Engineer: The target is a STAS/SEC14 domain-containing protein from Flavobacteriaceae.

Target sequence: MPYTLDHRVLPKYLEVHIKGNIVPGKELKEAMERWSEVAQLCKVKERNLILVFMDLEGRHSTSSKFNLVDTASTYGWQPDYKLSIVVKNEEQYQHLSFTETVMNNLGYEMKLFLSKREAKKWLFD

Starting minibinder sequence: VSPPVREARRLFHAAMRKIADIERRISEARARGGGAGRRTVERLERELSSFVRAFRAQLHEHHRRNQ

This is the structural model for those sequences.
């Protein structure tokens, strides 16, 4: 029931595919682990443009969402990372839209899309 | 870090403390159970939802003022 994370390192960006489930009681821990893995890849592979295809079922609690944002520097997230996320549907879009708003106000660059084309267009703009 | 970002961070940390308090109170009310416990959970869940909505509006206004 957990998630998988696969990546490809491309000449100008990191492509990441996340698929699976948000496990109740482990929402924050597993989220910190996957974003830490992405941040480590960005560091090692010297990429700061990231395209993520996100397909996670389930929901974070309110405090889990807030704590994930609060701990971004702890798991290695940098202000110069530009994160473009393609979500599966409108429900997933709404679920993450609050996080997008908070992250942008805190100086991180993040945007959600339903379309791969628009996500890539924004990422390279 | 710019002044607008520092202010947003202060607002965010205040919101985190409030949310943690409301969620703790929900957990305690669930543990007590019964009709009174259930009514308390329902009230606190409405309070949490209302607070999150207000906080989002606060961040949108903050962003607007600093464009």
């Amino acid at each position: 029931m957990p998630y998988t994370l696969d990546h490809r390192v491309l000449p100008k960006y990191l492509e990441v595919h996340i698929k699976g489930n948000i496990v109740p009681g482990k929402e924050l821990k597993e989220a910190m682990e996957r974003w830490s893995e992405v941040a480590q890849l960005c560091k090692v592979k010297e990429r700061n443009l990231i395209l993520v295809f996100m397909d996670l079922e389930g929901r974070h609690s309110t405090s889990s969402k807030f704590n994930l944002v609060d701990t971004a520097s702890t798991y290695g997230w940098q202000p110069d990372y530009k994160l473009s996320i393609v979500v599966k549907n409108e429900e997933q879009y709404q679920h993450l839209s609050f996080t997008e708003t908070v992250m942008n106000n805190l100086g991180y660059e993040m945007k959600l899309f339903l379309s791969k084309r628009e996500a890539k267009k924004w990422l390279f703009d | 870090v710019s002044p607008p970002v520092r202010e947003a961070r202060r607002l965010f940390h205040a919101a985190m403390r409030k949310i943690a308090d409301i969620e703790r109170r929900i957990s305690e009310a669930r543990a007590r159970g019964g009709g009174a416990g259930r009514r308390t959970v329902e009230r606190l869940e409405r309070e949490l939802s209302s607070f999150v909505r207000a906080f989002r509006a606060q961040l949108h206004e903050h962003h607007r003022r600093n464009q």

Analyst: Every structure and effect described here comes from a computed prediction of the interface, not from measurement.

Engineer: The first round is R56D, in the binder's second helix. What happens?

Analyst: Predicted binding is essentially unchanged, so the starting design remains the reference, our best so far. Like the arginine, Asp56 lies against target Phe98. It adds a hydrogen bond to target Thr101, and binder His62 forms one to target Asn105, but they bring no net benefit.

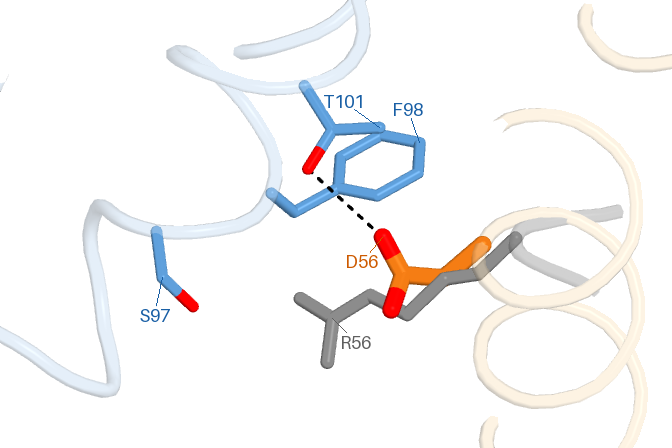
R56D beside target Ser97, Phe98 and Thr101, with the old side chain gray, the new one orange and target residues blue. In every panel, a dashed line is a polar contact in that particular model; a bond that most other predictions lack is treated as absent in the text.

Engineer: What about L59H, a turn further along?

Analyst: Predicted binding is sharply reduced. Binder Leu59 rests against target Val102 and Asn105, and with histidine the binder cannot be placed reliably. A polar ring probably suits this spot less than a branched hydrocarbon does.

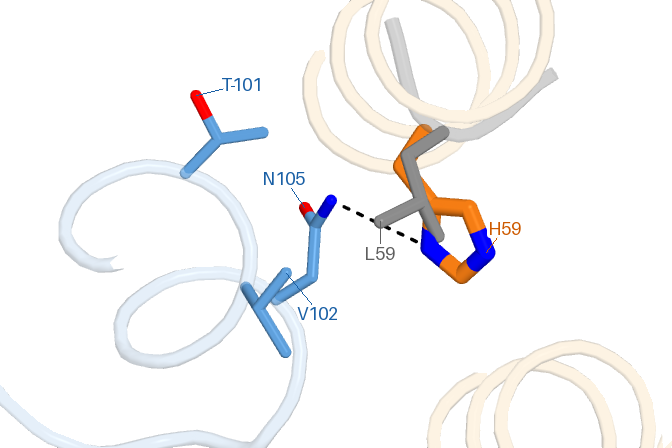
L59H with target Thr101, Val102 and Asn105.

Engineer: And V5N, early in the first helix?

Analyst: It greatly reduces predicted binding. Binder Val5 makes a hydrophobic contact with target Leu106, which a polar amide would plausibly weaken. The modelled complex is too uncertain to say what Asn5 touches.

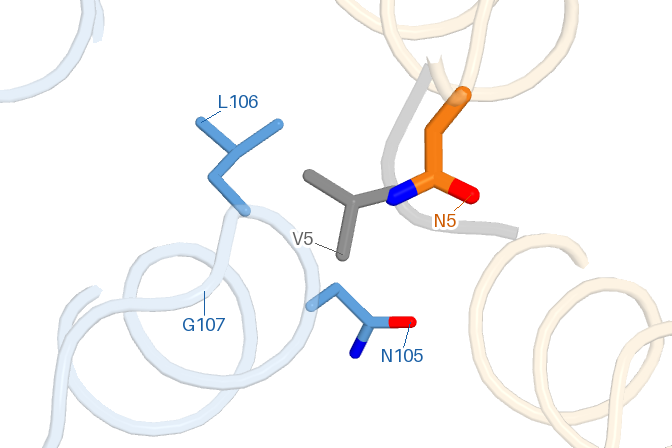
V5N near target Asn105, Leu106 and Gly107.

Engineer: How does R9L/H60R fare, with an edit in each helix?

Analyst: Predicted binding is improved, and both edits enter the reference. Binder Leu9 keeps the arginine's contact with target Leu106. Binder His60 sat against target Thr101, whereas Arg60 only grazes Thr101 and Asn105. Pairing leucine with leucine may be the advantage, but this round cannot separate the edits.

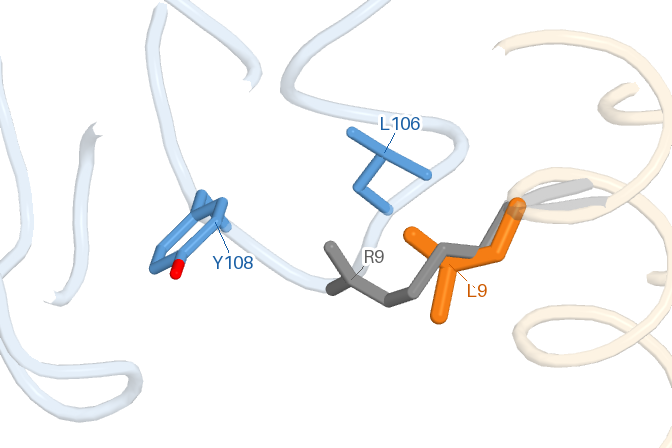
R9L with target Leu106 and Tyr108.

Engineer: What does A8G do in the first helix?

Analyst: It reduces predicted binding substantially and leaves no dependable model of the complex. Binder Ala8 sets its methyl group against target Asn105. Glycine removes that group and tends to destabilize helices, and either effect could contribute.

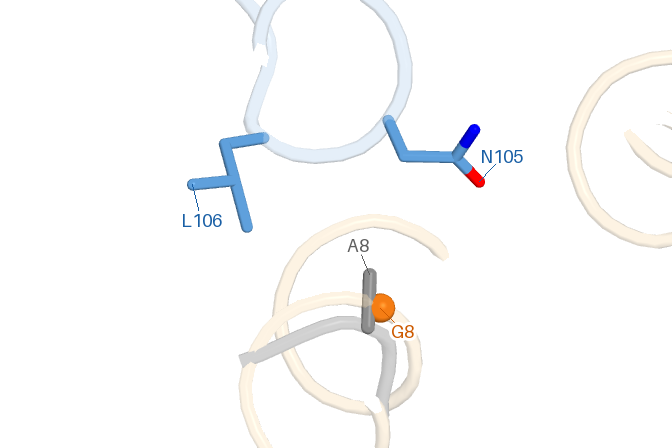
A8G beside target Asn105 and Leu106.

Engineer: Back in the second helix, what comes of R56E?

Analyst: Predicted binding is improved, making this the reference. Binder Glu56 retains the hydrogen bond to target Ser97 and the contact with Phe98 that Arg56 has in the preceding reference, and also lies against Thr101. Binder Arg60 now hydrogen-bonds to that threonine. Since aspartate made no difference, glutamate's reach may matter more than its charge, although the two edits sit in different backgrounds.

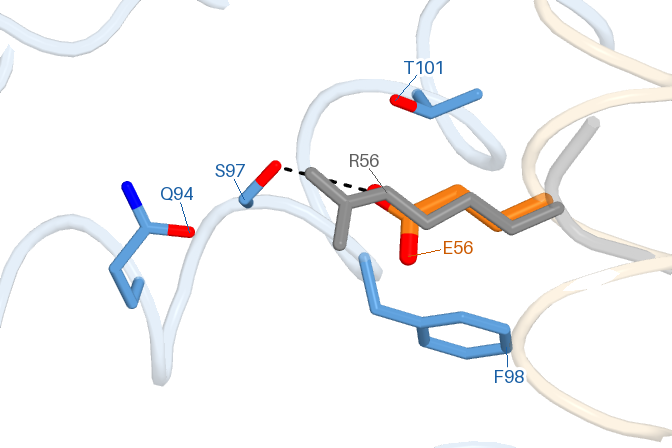
R56E among target Gln94, Ser97, Phe98 and Thr101.

Engineer: What about A15M, midway along the first helix?

Analyst: Predicted binding is strongly reduced. Binder Met15 touches target Phe66 just as alanine does, and binder Ile19 gains a contact with target Ser63. The contacts do not explain the loss, though the site may have little room for a long side chain.

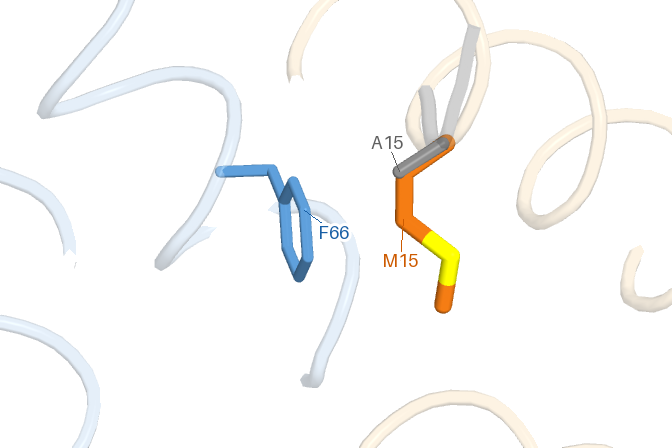
A15M next to target Phe66.

Engineer: And L9M/A15R, both in that helix?

Analyst: The pair reduces predicted binding by a wide margin. Binder Met9 still meets target Leu106, but Arg15 gives up target Phe66 and finds no stable partner. Other contacts shift: binder Phe12 loses target Val69 and Asp70, and binder Met16 trades target Asn67 for Ser63. Crowding at position 15 would fit the previous round too, but Met9 may share the blame.

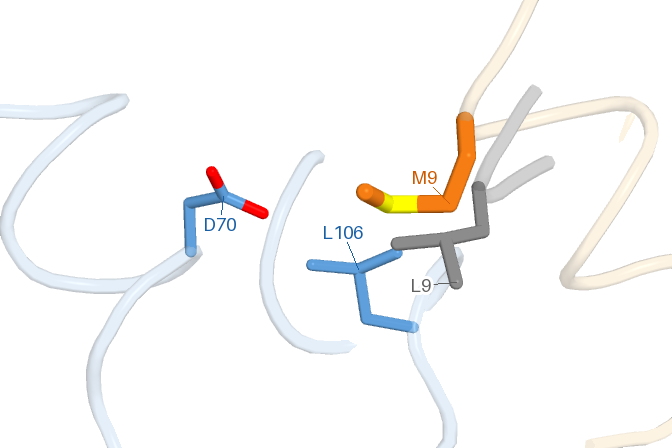
L9M with target Asp70 and Leu106.

Engineer: How does F55L turn out, in the second helix?

Analyst: Predicted binding is reduced. Binder Leu55 still reaches target Phe66 and Phe98, but binder Leu59 loses target Val102. New contacts from the first helix to target Ser63 do not compensate. Phenylalanine probably fills the space beside the target's aromatic rings more completely.

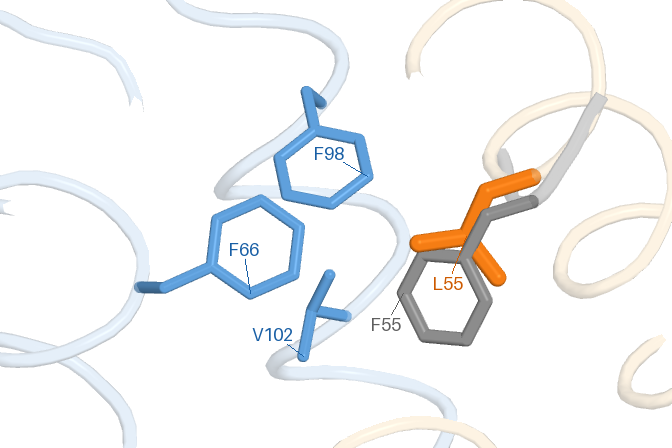
F55L among target Phe66, Phe98 and Val102.

Engineer: What about the same substitution in the first helix, F12L?

Analyst: Here predicted binding is improved, and the edit joins R9L/R56E/H60R in the reference. Binder Leu12 preserves the contacts with target Phe66, Val69, Asp70 and Val102, while binder Val52 gains one with Phe66. The smaller side chain may let both helices settle more snugly onto the target.

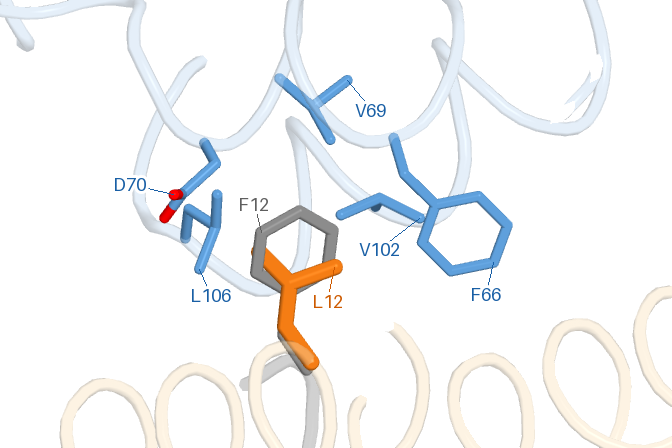
F12L with target Phe66, Val69, Asp70, Val102 and Leu106.

Engineer: What follows from H13R/E56D, which spans both helices?

Analyst: A large reduction in predicted binding. Binder His13 hydrogen-bonds to target Asp70, and Arg13 replaces that bond with a salt bridge. Binder Asp56 still touches target Phe98 and Thr101, but its hydrogen bond goes to Thr101 instead of Ser97. Neither edit can be singled out, and a new salt bridge evidently does not guarantee a better prediction.

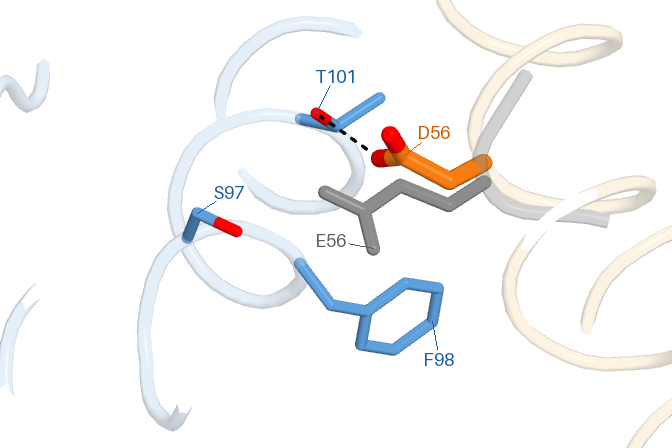
E56D beside target Ser97, Phe98 and Thr101.

Engineer: What is the effect of L59N, in the second helix?

Analyst: Predicted binding is greatly reduced. Binder Asn59 keeps the backbone hydrogen bond to target Asn105 and adds one through its side chain, but loses leucine's packing against Val102 and Asn105. Binder Leu12, Val52 and Glu56 also lose their links to target Val102, Phe98 and Ser97, respectively. Together with L59H, this suggests the position needs hydrophobic packing more than polar bonding.

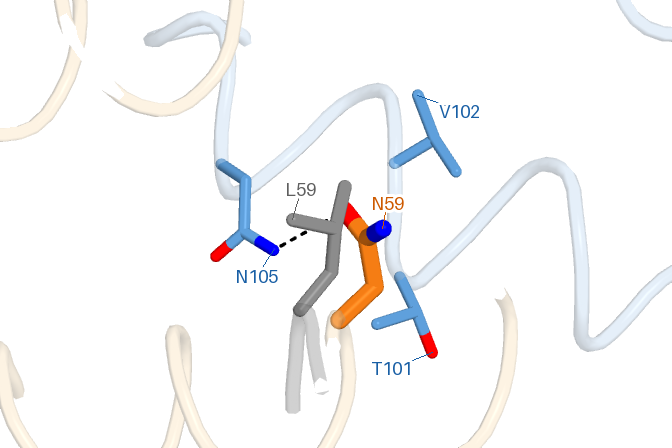
L59N near target Thr101, Val102 and Asn105.

Engineer: And L48Y, earlier in that helix?

Analyst: It reduces predicted binding. Tyrosine touches target Thr62 as leucine does, but binder Ile19 loses that threonine, and binder Val52 comes away from target Phe66 and Phe98. The bulky ring may hold its neighbors off the surface.

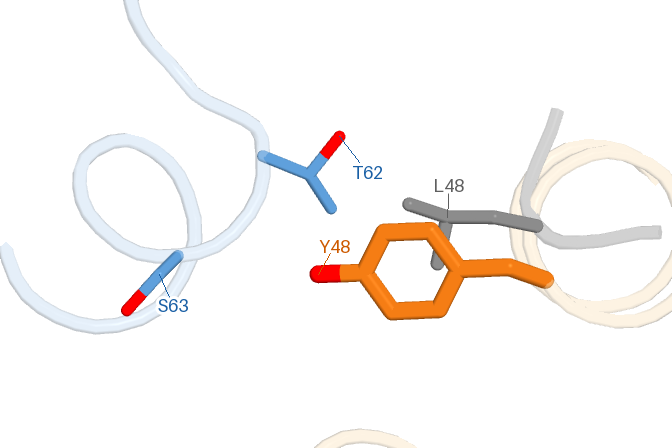
L48Y with target Thr62 and Ser63.

Engineer: How does A8V do in the first helix?

Analyst: Predicted binding is reduced. Binder Val8 reaches target Leu106 as well as Asn105, yet binder Leu12 loses target Val102. With glycine also unfavorable, alanine seems to offer a suitable size along with good helix stability.

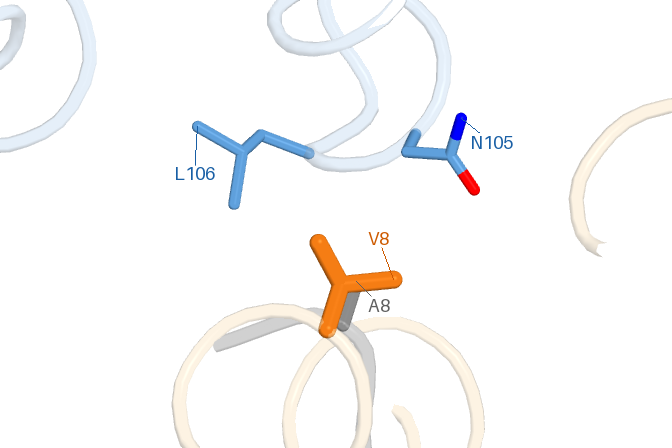
A8V beside target Asn105 and Leu106.

Engineer: Further along that helix, what about E23H?

Analyst: Predicted binding is about unchanged, and the reference keeps Glu23. That binder residue only brushes target Thr62 and Ser63, and histidine likewise skims Ser63, so the position appears peripheral. Binder Leu12 loses target Val102 here too, so that loss alone is unlikely to explain A8V.

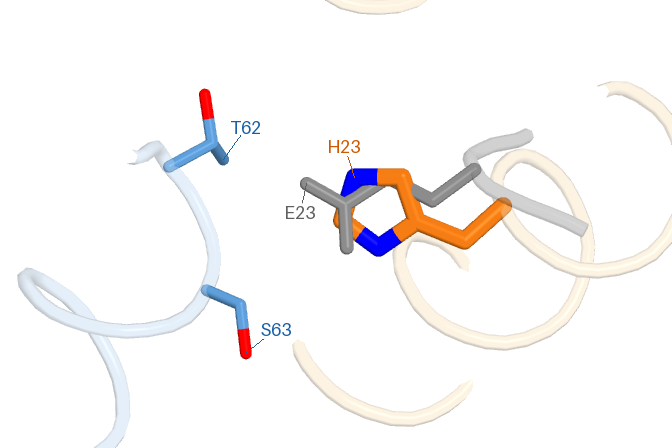
E23H near target Thr62 and Ser63.

Engineer: What happens with V5Y/F55W, which enlarges a side chain on each helix?

Analyst: Predicted binding is heavily reduced. Both positions keep their partners, with binder Tyr5 adding target Gly107 and binder Trp55 adding target Val102. However, binder Val52 loses target Phe98, and binder Glu56 loses its hydrogen bond to target Ser97. Added bulk may disturb the fit, though either edit could be responsible.

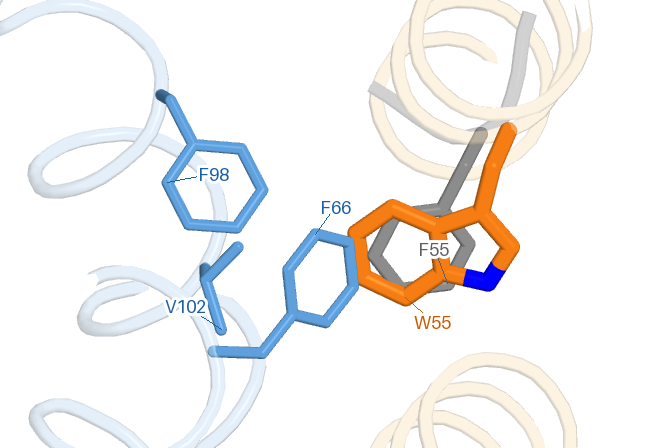
F55W among target Phe66, Phe98 and Val102.

Engineer: And F55M on its own?

Analyst: That sharply reduces predicted binding. Binder Met55 loses target Phe66 and scarcely reaches Phe98. Binder Val52 and Leu59 also part from target Phe66 and Val102, respectively. A flexible chain seems a poor substitute for the ring in supporting this hydrophobic cluster.

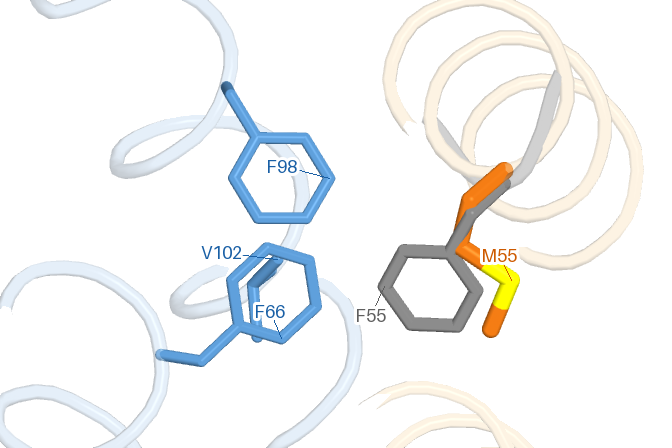
F55M with target Phe66, Phe98 and Val102.

Engineer: How does L9I/E56D compare with the reference?

Analyst: Its predicted binding is reduced. Binder Ile9 makes only glancing contact with target Leu106, which leucine sits against. Binder Asp56 hydrogen-bonds to target Thr101 but loses Ser97 and Phe98, and binder Val52 also loses Phe98. Both edits shorten the side chain's reach toward its partners, a plausible cause, but their shares are unknown.

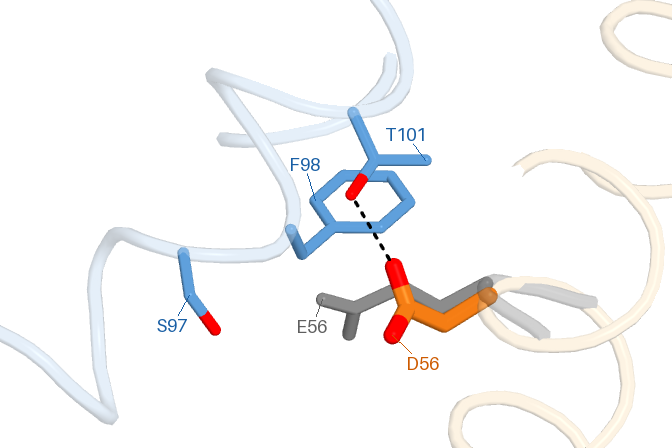
E56D near target Ser97, Phe98 and Thr101.

Engineer: What does F55D do?

Analyst: Predicted binding is greatly reduced. Binder Asp55 keeps target Phe66 but loses Phe98, while binder Val52 loses Phe98 and binder Leu59 loses target Val102. A short, charged group probably fills this site poorly and is costly to bury among aromatic rings.

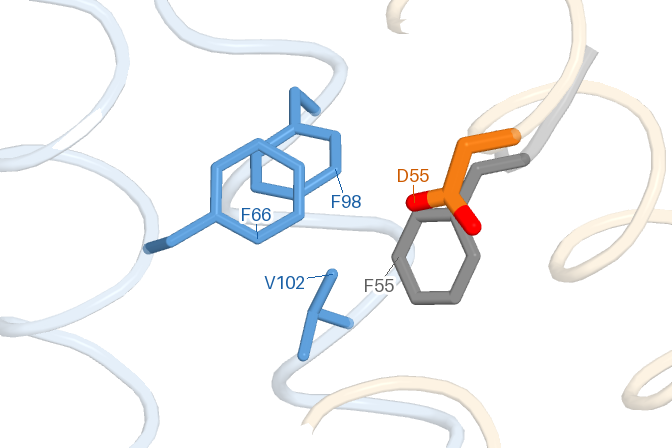
F55D beside target Phe66, Phe98 and Val102.

Engineer: Which design ranks highest overall?

Analyst: The reference carrying R9L/F12L/R56E/H60R, whose predicted binding is greatly improved over the start and whose interface is modelled with confidence.

Final sequence: VSPPVREALRLLHAAMRKIADIERRISEARARGGGAGRRTVERLERELSSFVRAFEAQLREHHRRNQ

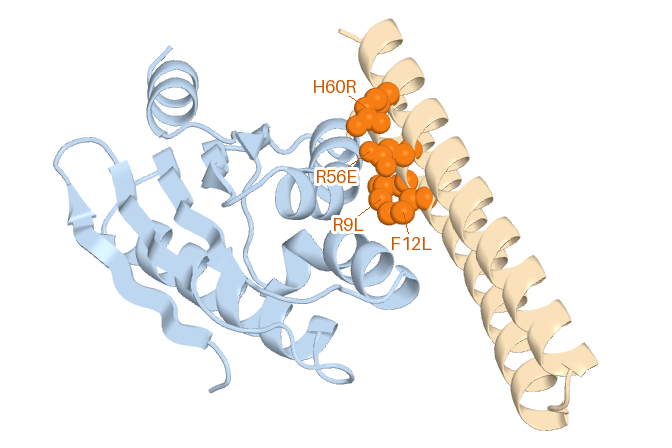
The whole final complex, with the target pale blue, the binder pale orange and side chains that differ from the start as orange spheres.

Engineer: So what does this target want from a binder?

Analyst: The predictions favor two helices that lay closely fitted hydrophobic side chains over target Phe66, Phe98, Val102 and Leu106. At the center, the binder does best with leucine at 12, phenylalanine at 55 and leucine at 59, accompanied by Met16, Ile19 and Val52. Binder Val5 and Leu9 cover target Leu106 at one end, and binder Leu48 meets target Thr62 at the other. Binder positions 8 and 15 favor alanine over the alternatives tried.

Around that core, the favored design has hydrogen bonds from binder His13, Glu56 and Arg60 to target Asp70, Ser97 and Thr101, respectively. Of these residues, only Glu56 has its predicted benefit shown by a single edit.

The predictions argue against polar residues at binder positions 5 and 59, glycine at 8, extra bulk at 8, 15 or 48, and replacing Phe55. They tend to favor keeping the hydrophobic cluster intact over adding a hydrogen bond at its expense.